# A nanobody against an HTH cro/C1-type domain

The surface covered by the binder was a polar patch of helices and connecting loops on a bacterial HTH cro/C1-type domain-containing protein. It was rich in glutamine, lysine and arginine, whose long side chains offer polar tips for pairing and hydrocarbon stems for packing.

Target sequence: MHPKDEQFFKALGTRISCARKAHKLTQQQLAERLGIAQQTLAHYEGGRLRLPASLLPELTRTLGLSSDELLGQNVTPDGKRGPSSKLQQQIEAISRLPKARQRFVSEMLDTVLAQASSKEGDLKQ

Starting nanobody: QVQLVESGGGVVQPGRSLRLSCAASGSISRIDVMGWYRQAPGKQRELVASIFIDTGITNYADSVKGRFTISRDNSKNTMYLQMNSLKPEDTAVYYCYAELDPRYYSEEDEQYNYWGQGTQVTVSS

The two are predicted to dock like this:
């Protein structure tokens, strides 16, 4: 809805789509791995829905991308990774927490991503 | 909207060949992946082969590698599945499948993937 969010989620969706195709996956196949409907994945890839942060771990694992690469941080044109960002380090640390705590963090991130203004597009590379 | 029409199914003896066709019509300029799925009685639908329209990259299920070939004729908007050395295990309903490119989704799109009606392939002696 908000124009800044639209730009962010459209770019994020494009990165997901490109990485999925590089792995020779159909949307149907990726959606099955994510445990979501294919139509829902299509909306994420088109930037029409805000991606829940809870999907980042499976997306990064399946697509071979870091959270920084998906969020548009530390990305070069050829997909090479820059230095680990603080956000990437925090996500890795969160992955080692009990599932209940991971869920709480993911819900907070979902809220921040849904409401944030220009700061969501801050690509400190 | 996209319409997919399959043809070429039938009954053949083991070791023989069939060629399936899928004609695409409608809003087809935005399709970026086409493929074939199959469903045998009592089993889940599975990917058989896919082709990425922009790169020509193909992918195959392990059970059909070396026997099946997916191809496309851009001038006729038609996709083919050449099925050689058919086995009784290949007996299934074969469905044509297409996905729209997420970069070009519009508000008027009511669906982002499309399935044909299916064509029966039966391999029996």
């Amino acid at each position: 809805m908000h124009p800044k969010d639209e730009q962010f989620f459209k770019a994020l969706g494009t990165r997901i789509s490109c990485a999925r195709k590089a792995h020779k996956l159909t949307q149907q196949q990726l959606a099955e791995r994510l445990g979501i409907a294919q139509q829902t994945l299509a909306h994420y890839e088109g930037g029409r829905l805000r991606l829940p942060a809870s999907l980042l771990p499976e997306l990064t694992r399946t697509l071979g991308l870091s959270s920084d690469e998906l969020l548009g941080q530390n990305v070069t044109p050829d997909g090479k990774r820059g230095p680990s960002s603080k956000l990437q380090q925090q996500i890795e640390a969160i992955s080692r927490l009990p599932k209940a705590r991971q869920r709480f963090v993911s819900e907070m991130l979902d809220t921040v991503l849904a409401q944030a203004s220009s700061k969501e597009g801050d690509l400190k590379q | 909207q996209v319409q997919l029409v399959e043809s070429g199914g039938g009954v053949v003896q083991p070791g023989r060949s069939l060629r399936l066709s899928c004609a695409a019509s409608g809003s087809i300029s935005r399709i970026d992946v086409m493929g074939w799925y199959r469903q045998a009685p009592g089993k889940q639908r599975e990917l058989v082969a896919s082709i990425f329209i922009d790169t020509g990259i193909t992918n195959y299920a392990d059970s059909v590698k070396g026997r099946f070939t997916i191809s496309r004729d851009n001038s006729k908007n038609t996709m083919y599945l050449q099925m050689n050395s058919l086995k009784p295990e290949d007996t299934a309903v074969y469905y044509c499948y297409a996905e729209l490119d997420p970069r070009y989704y519009s508000e008027e799109d009511e669906q982002y993937n499309y399935w044909g009606q299916g064509t029966q392939v039966t391999v029996s002696s």

Nanobody residues are numbered sequentially along the chain, not by an antibody scheme. All structures and changes in binding were computed predictions, and none was measured. Each variant was made from, and compared with, the best design so far, called the baseline. The first baseline was the starting nanobody, which could not be placed reliably on the target.

## 1. p.Glu99Asp

The CDR3 replacement p.Glu99Asp was computed to be unfavorable, and the baseline stood. Aspartate kept the negative charge on a shorter side chain. Neither design had a dependable placement, so contacts could not explain the result.

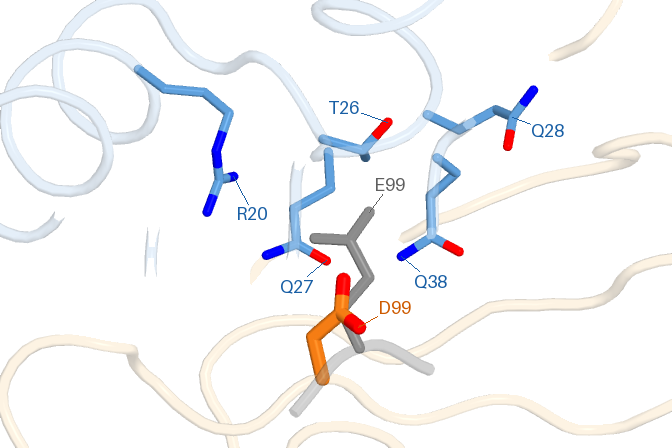
The site of p.Glu99Asp, with the old side chain in gray, the new one in orange and target residues including Thr26, Gln27 and Gln28 in blue. Each close-up shows one of several predicted models, with close polar atoms joined by dashes; a bond that most other predictions lack is treated as absent in the text.

## 2. p.Arg103Lys and p.Tyr112Phe

Together, p.Arg103Lys and p.Tyr112Phe in CDR3 gave a large predicted gain and were carried forward. A defined complex emerged, in which binder Phe112 lay against target Gln39, Ala42, His43 and Arg48, while binder Lys103 made no lasting contact. A ring without a hydroxyl may have settled more easily beside the alanine methyl group and the neighboring stems, but neither replacement was tested alone.

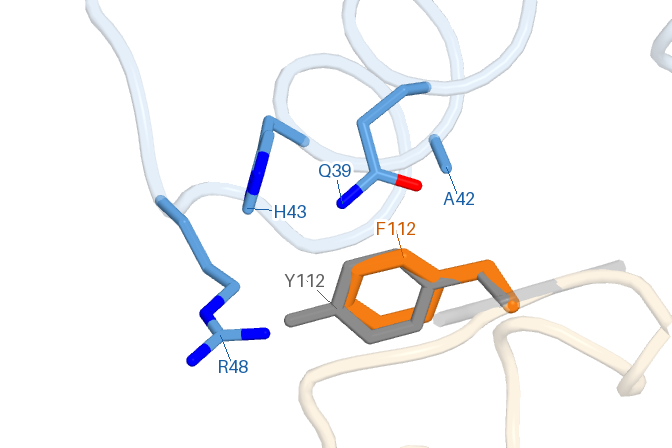
The replacement p.Tyr112Phe beside target Gln39, Ala42, His43 and Arg48.

## 3. p.Pro102His

With p.Pro102His in CDR3 came a predicted loss, so proline stayed. Binder Pro102 had rested against target Ser17 and Glu45. Histidine kept these contacts and added a hydrogen bond to Ser17. The new bond perhaps failed to make up for losing proline's compact shape and its restraint on the loop.

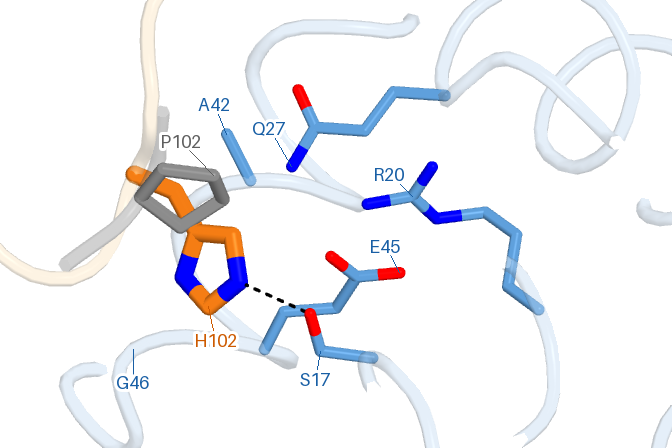
The site of p.Pro102His near target Ser17 and Glu45, with the old binder laid onto the new pose.

## 4. p.Ile53Ser, p.Tyr97Phe and p.Lys103Arg

Combining p.Ile53Ser in CDR2 with p.Tyr97Phe and p.Lys103Arg in CDR3 was computed to be favorable, and this variant became the baseline. Binder Tyr97 had only grazed target Gln28 and Gln38, whereas Phe97 sat against Thr26. The binder's restored Arg103 brushed target Arg48, and position 53 had no persistent contact before or after.

The nanobody also shifted. Its Asp32 and Asp54 formed salt bridges with target Arg20 and Lys21, respectively, and its Leu100 gained a backbone hydrogen bond to Gln27. Binder Asp101 lost its bridge to target Lys21, and binder Tyr105 left Gln27 and Ala42. The gain may have reflected this wider rearrangement and could not be assigned to one replacement.

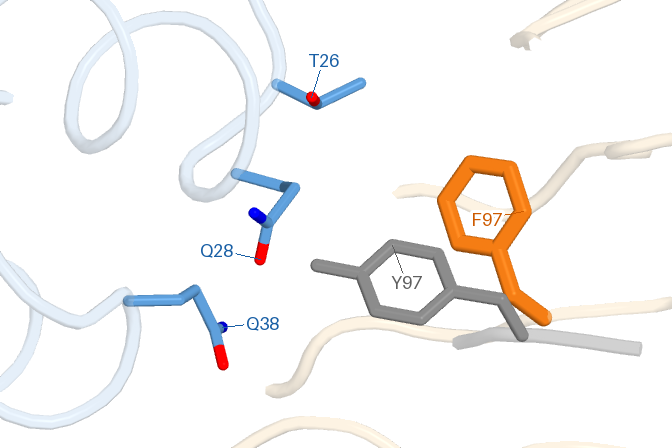
The replacement p.Tyr97Phe with target Thr26, Gln28 and Gln38.

## 5. p.Glu99Ser

The replacement p.Glu99Ser produced a large predicted loss and was discarded. Binder Glu99 had lain along target Thr26 and Gln27, hydrogen bonding to the backbone of Gln27 and Gln28. With serine, no reliable complex was found. Carboxylates are good partners for exposed backbone NH groups, and a short, neutral side chain probably could not fill that role.

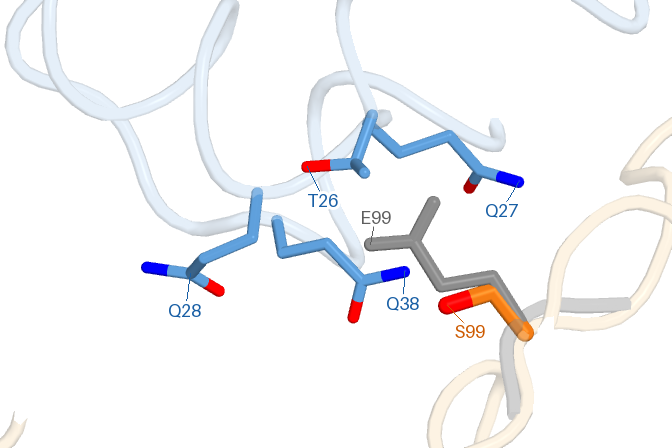
The p.Glu99Ser variant laid onto the earlier pose, beside target Thr26, Gln27 and Gln28.

## 6. p.Asp32Pro

In CDR1, p.Asp32Pro was computed to be strongly unfavorable and was not kept. Binder Asp32 had formed salt bridges with target Arg20 and Lys21, whereas the variant's placement was uncertain. Proline removed the charge that complemented this basic pair, a likely cause of the loss, and may also have distorted the loop.

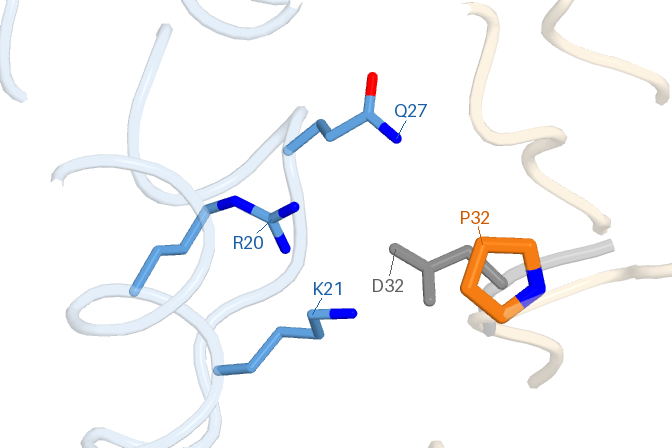
The p.Asp32Pro variant laid onto the earlier pose, near target Arg20, Lys21 and Gln27.

## 7. p.Ser53Ile, p.Glu110Asp and p.Phe112Tyr

The variant carrying p.Ser53Ile, p.Glu110Asp and p.Phe112Tyr showed a predicted loss, leaving the baseline unchanged. Binder position 53 still had no steady partner. Binder Glu110 had made a backbone hydrogen bond to target Gln39, which Asp110 merely skimmed.

At binder position 112, a backbone hydrogen bond to target Gln38 and contact with Ala42 gave way to packing against Gln38 and Gln39, while binder Asn113 gained a hydrogen bond to Gln38. The lost backbone bonds may have mattered, though the replacements' separate effects were unresolved.

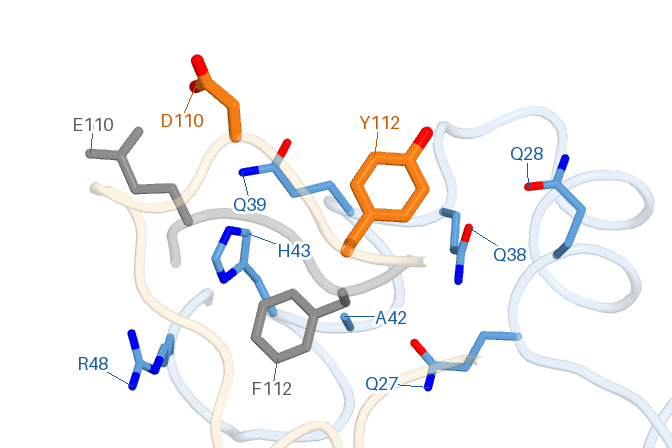
The replacements p.Phe112Tyr and p.Glu110Asp, with target residues including Gln38, Gln39 and Ala42.

## 8. p.Asp32Ser

Introducing p.Asp32Ser led to a large predicted loss, and aspartate remained. In place of a complex with salt bridges to target Arg20 and Lys21, there was no trustworthy arrangement. Since serine lacks proline's backbone constraints, the missing negative charge was the simplest explanation for both results.

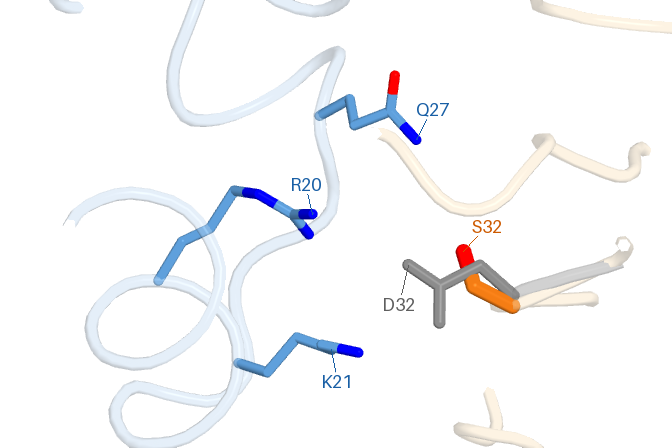
The p.Asp32Ser variant laid onto the earlier pose, with target Arg20, Lys21 and Gln27.

## 9. p.Ile57Ser and p.Asn113Asp

Pairing p.Ile57Ser in CDR2 with p.Asn113Asp in CDR3 was computed to be roughly neutral, and the baseline was retained. Binder residues 57 and 113 still touched target Lys24 and Gln38, respectively.

Elsewhere, binder Asp101 regained its bridge to target Lys21, and binder Tyr105 returned to Gln27 and Ala42. The binder lost the bridge from its Asp32 to Arg20, along with the contacts of its Leu100 and Pro102 with Gln27. These exchanges may have approximately cancelled.

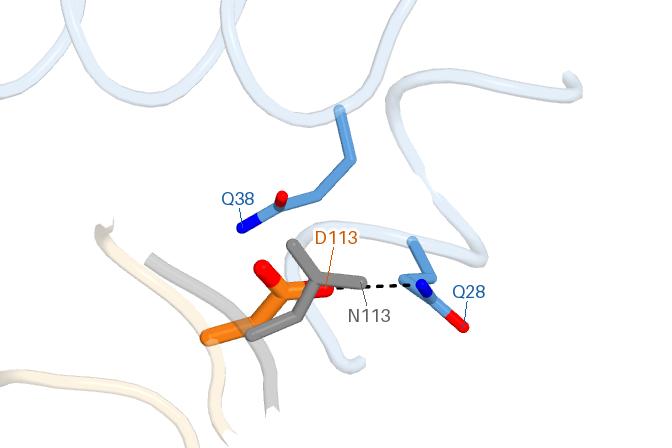
The replacement p.Asn113Asp beside target Gln28 and Gln38.

## 10. p.Pro102His

On the current baseline, p.Pro102His was computed to be strongly unfavorable and was set aside. Binder Pro102 had by now nestled among target Gln27, Ala42 and Glu45, with a backbone hydrogen bond to Arg48. The histidine variant could not be positioned with confidence. As in variant 3, a small, rigid residue seemed to suit this site better than a bulkier aromatic one.

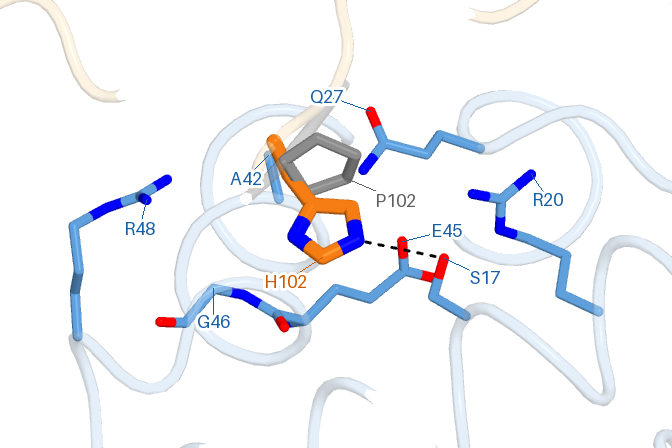
The site of p.Pro102His among target Gln27, Ala42, Glu45 and Arg48.

## 11. p.Asp32Glu

The replacement p.Asp32Glu yielded a predicted gain and entered the baseline. Binder Asp32 had bridged to target Arg20 and Lys21. Glutamate kept the Arg20 bridge, lay against Lys21 and added a hydrogen bond to Gln27. Its extra methylene plausibly improved reach while preserving the charge that proline and serine had lacked.

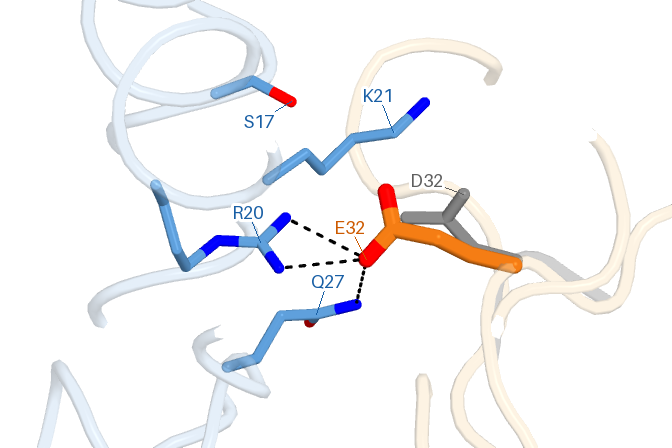
The replacement p.Asp32Glu with target Ser17, Arg20, Lys21 and Gln27.

## 12. p.Ile28Thr, p.Phe97Tyr and p.Phe112Tyr

Made together, p.Ile28Thr, p.Phe97Tyr and p.Phe112Tyr were computed to be unfavorable, and none was kept. Binder position 28, in CDR1, had no stable contact in either form, and the ring at 97 moved from target Thr26 to Gln28.

Binder Tyr112 kept the backbone hydrogen bond to target Gln38 but lost that to Gln39, although its packing spread from Ala42 to include Gln39, His43 and Arg48. The added hydroxyls may have changed how the rings sat, but no single cause was isolated.

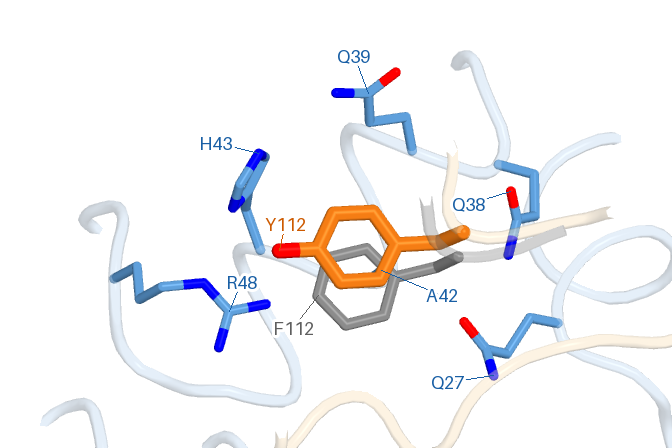
The replacement p.Phe112Tyr near target Gln38, Gln39, Ala42, His43 and Arg48.

## 13. p.Glu99Tyr, p.Leu100Pro and p.Glu110Asp

The CDR3 replacements p.Glu99Tyr, p.Leu100Pro and p.Glu110Asp brought a large predicted loss and were dropped. In the baseline, binder Glu99 had bonded to the backbone of target Gln27 and Gln28, while binder Leu100 and Glu110 made backbone hydrogen bonds to Gln27 and Gln39, respectively. The variant had no credible placement. Tyrosine removed a carboxylate and proline a backbone NH, but any of the three replacements could have contributed.

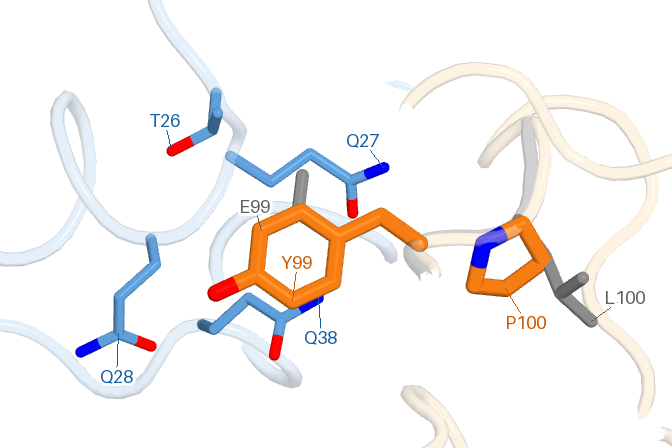
The sites of p.Glu99Tyr and p.Leu100Pro, with the variant laid onto the earlier pose beside target Thr26, Gln27 and Gln28.

## 14. p.Glu99Ser

Retested with binder Glu32 in place, p.Glu99Ser again gave a large predicted loss, and the baseline held. Binder Glu99 had still engaged target Thr26, Gln27 and Gln28, and without it the complex became uncertain. The longer acid in CDR1 apparently could not compensate.

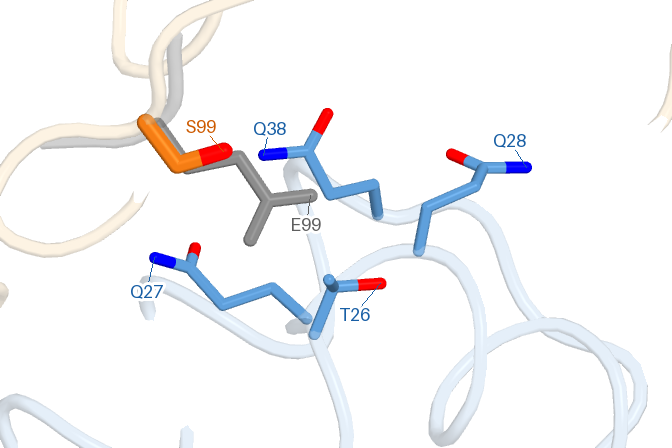
The p.Glu99Ser variant laid onto the earlier pose, with target Thr26, Gln27, Gln28 and Gln38.

## 15. p.Glu110Pro

In CDR3, p.Glu110Pro was computed to be favorable and was adopted. Glutamate and proline both made a backbone hydrogen bond to target Gln39, so this contact did not explain the gain. Proline can still accept such a bond through its carbonyl, and its ring may have steadied the loop in a suitable shape.

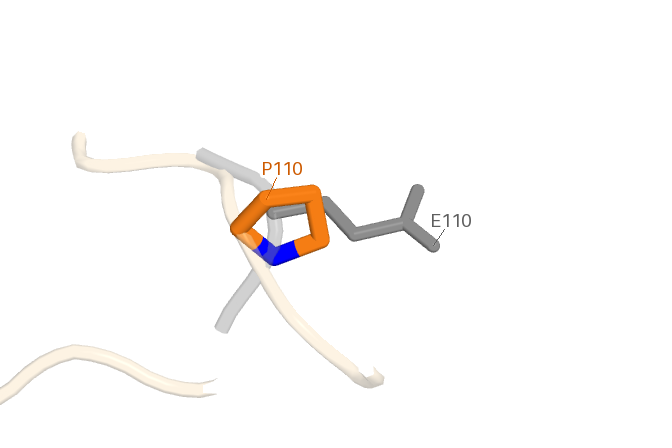
The site of p.Glu110Pro, with no target residue close enough to be drawn.

## What the target wanted from a binder

Variant 15 was the best design overall, with a confidently modelled interface and a large predicted gain over the start. It carried p.Asp32Glu, p.Ile53Ser, p.Tyr97Phe, p.Glu110Pro and p.Tyr112Phe.

Final nanobody: QVQLVESGGGVVQPGRSLRLSCAASGSISRIEVMGWYRQAPGKQRELVASIFSDTGITNYADSVKGRFTISRDNSKNTMYLQMNSLKPEDTAVYYCFAELDPRYYSEEDPQFNYWGQGTQVTVSS

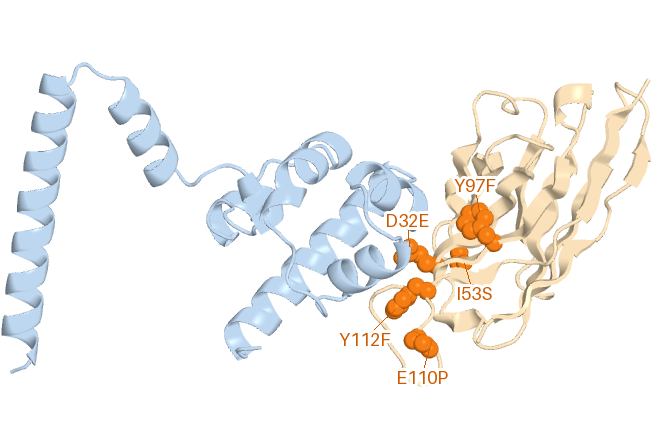
The whole final complex, with the target in pale blue, the binder in pale orange and side chains that differ from the start as orange spheres.

The predictions favored glutamate at binder positions 32 and 99. In the final complex, the first bridged to target Arg20 and Lys21 and reached Gln27, while the second bonded to the backbone of Gln27 and Gln28. They also favored proline at binder position 102, against target Gln27, Ala42 and Glu45, and at 110, where the bond to Gln39 ran through the backbone.

Phenylalanine appeared preferable to tyrosine at binder positions 97, on target Thr26, and 112, on Ala42 and Arg48, although that evidence came only from combined replacements. Binder Val33, Leu47, Phe52, Asn59 and Tyr105 also touched the target but were never varied, and positions 57 and 113 tolerated the pair of replacements tried.

The predictions argued against removing the acid at binder position 32, shortening or neutralizing the one at 99, or placing histidine at 102. Combinations that disturbed the backbone hydrogen bonds to target Gln38 and Gln39 were also disfavored, even when they added other contacts.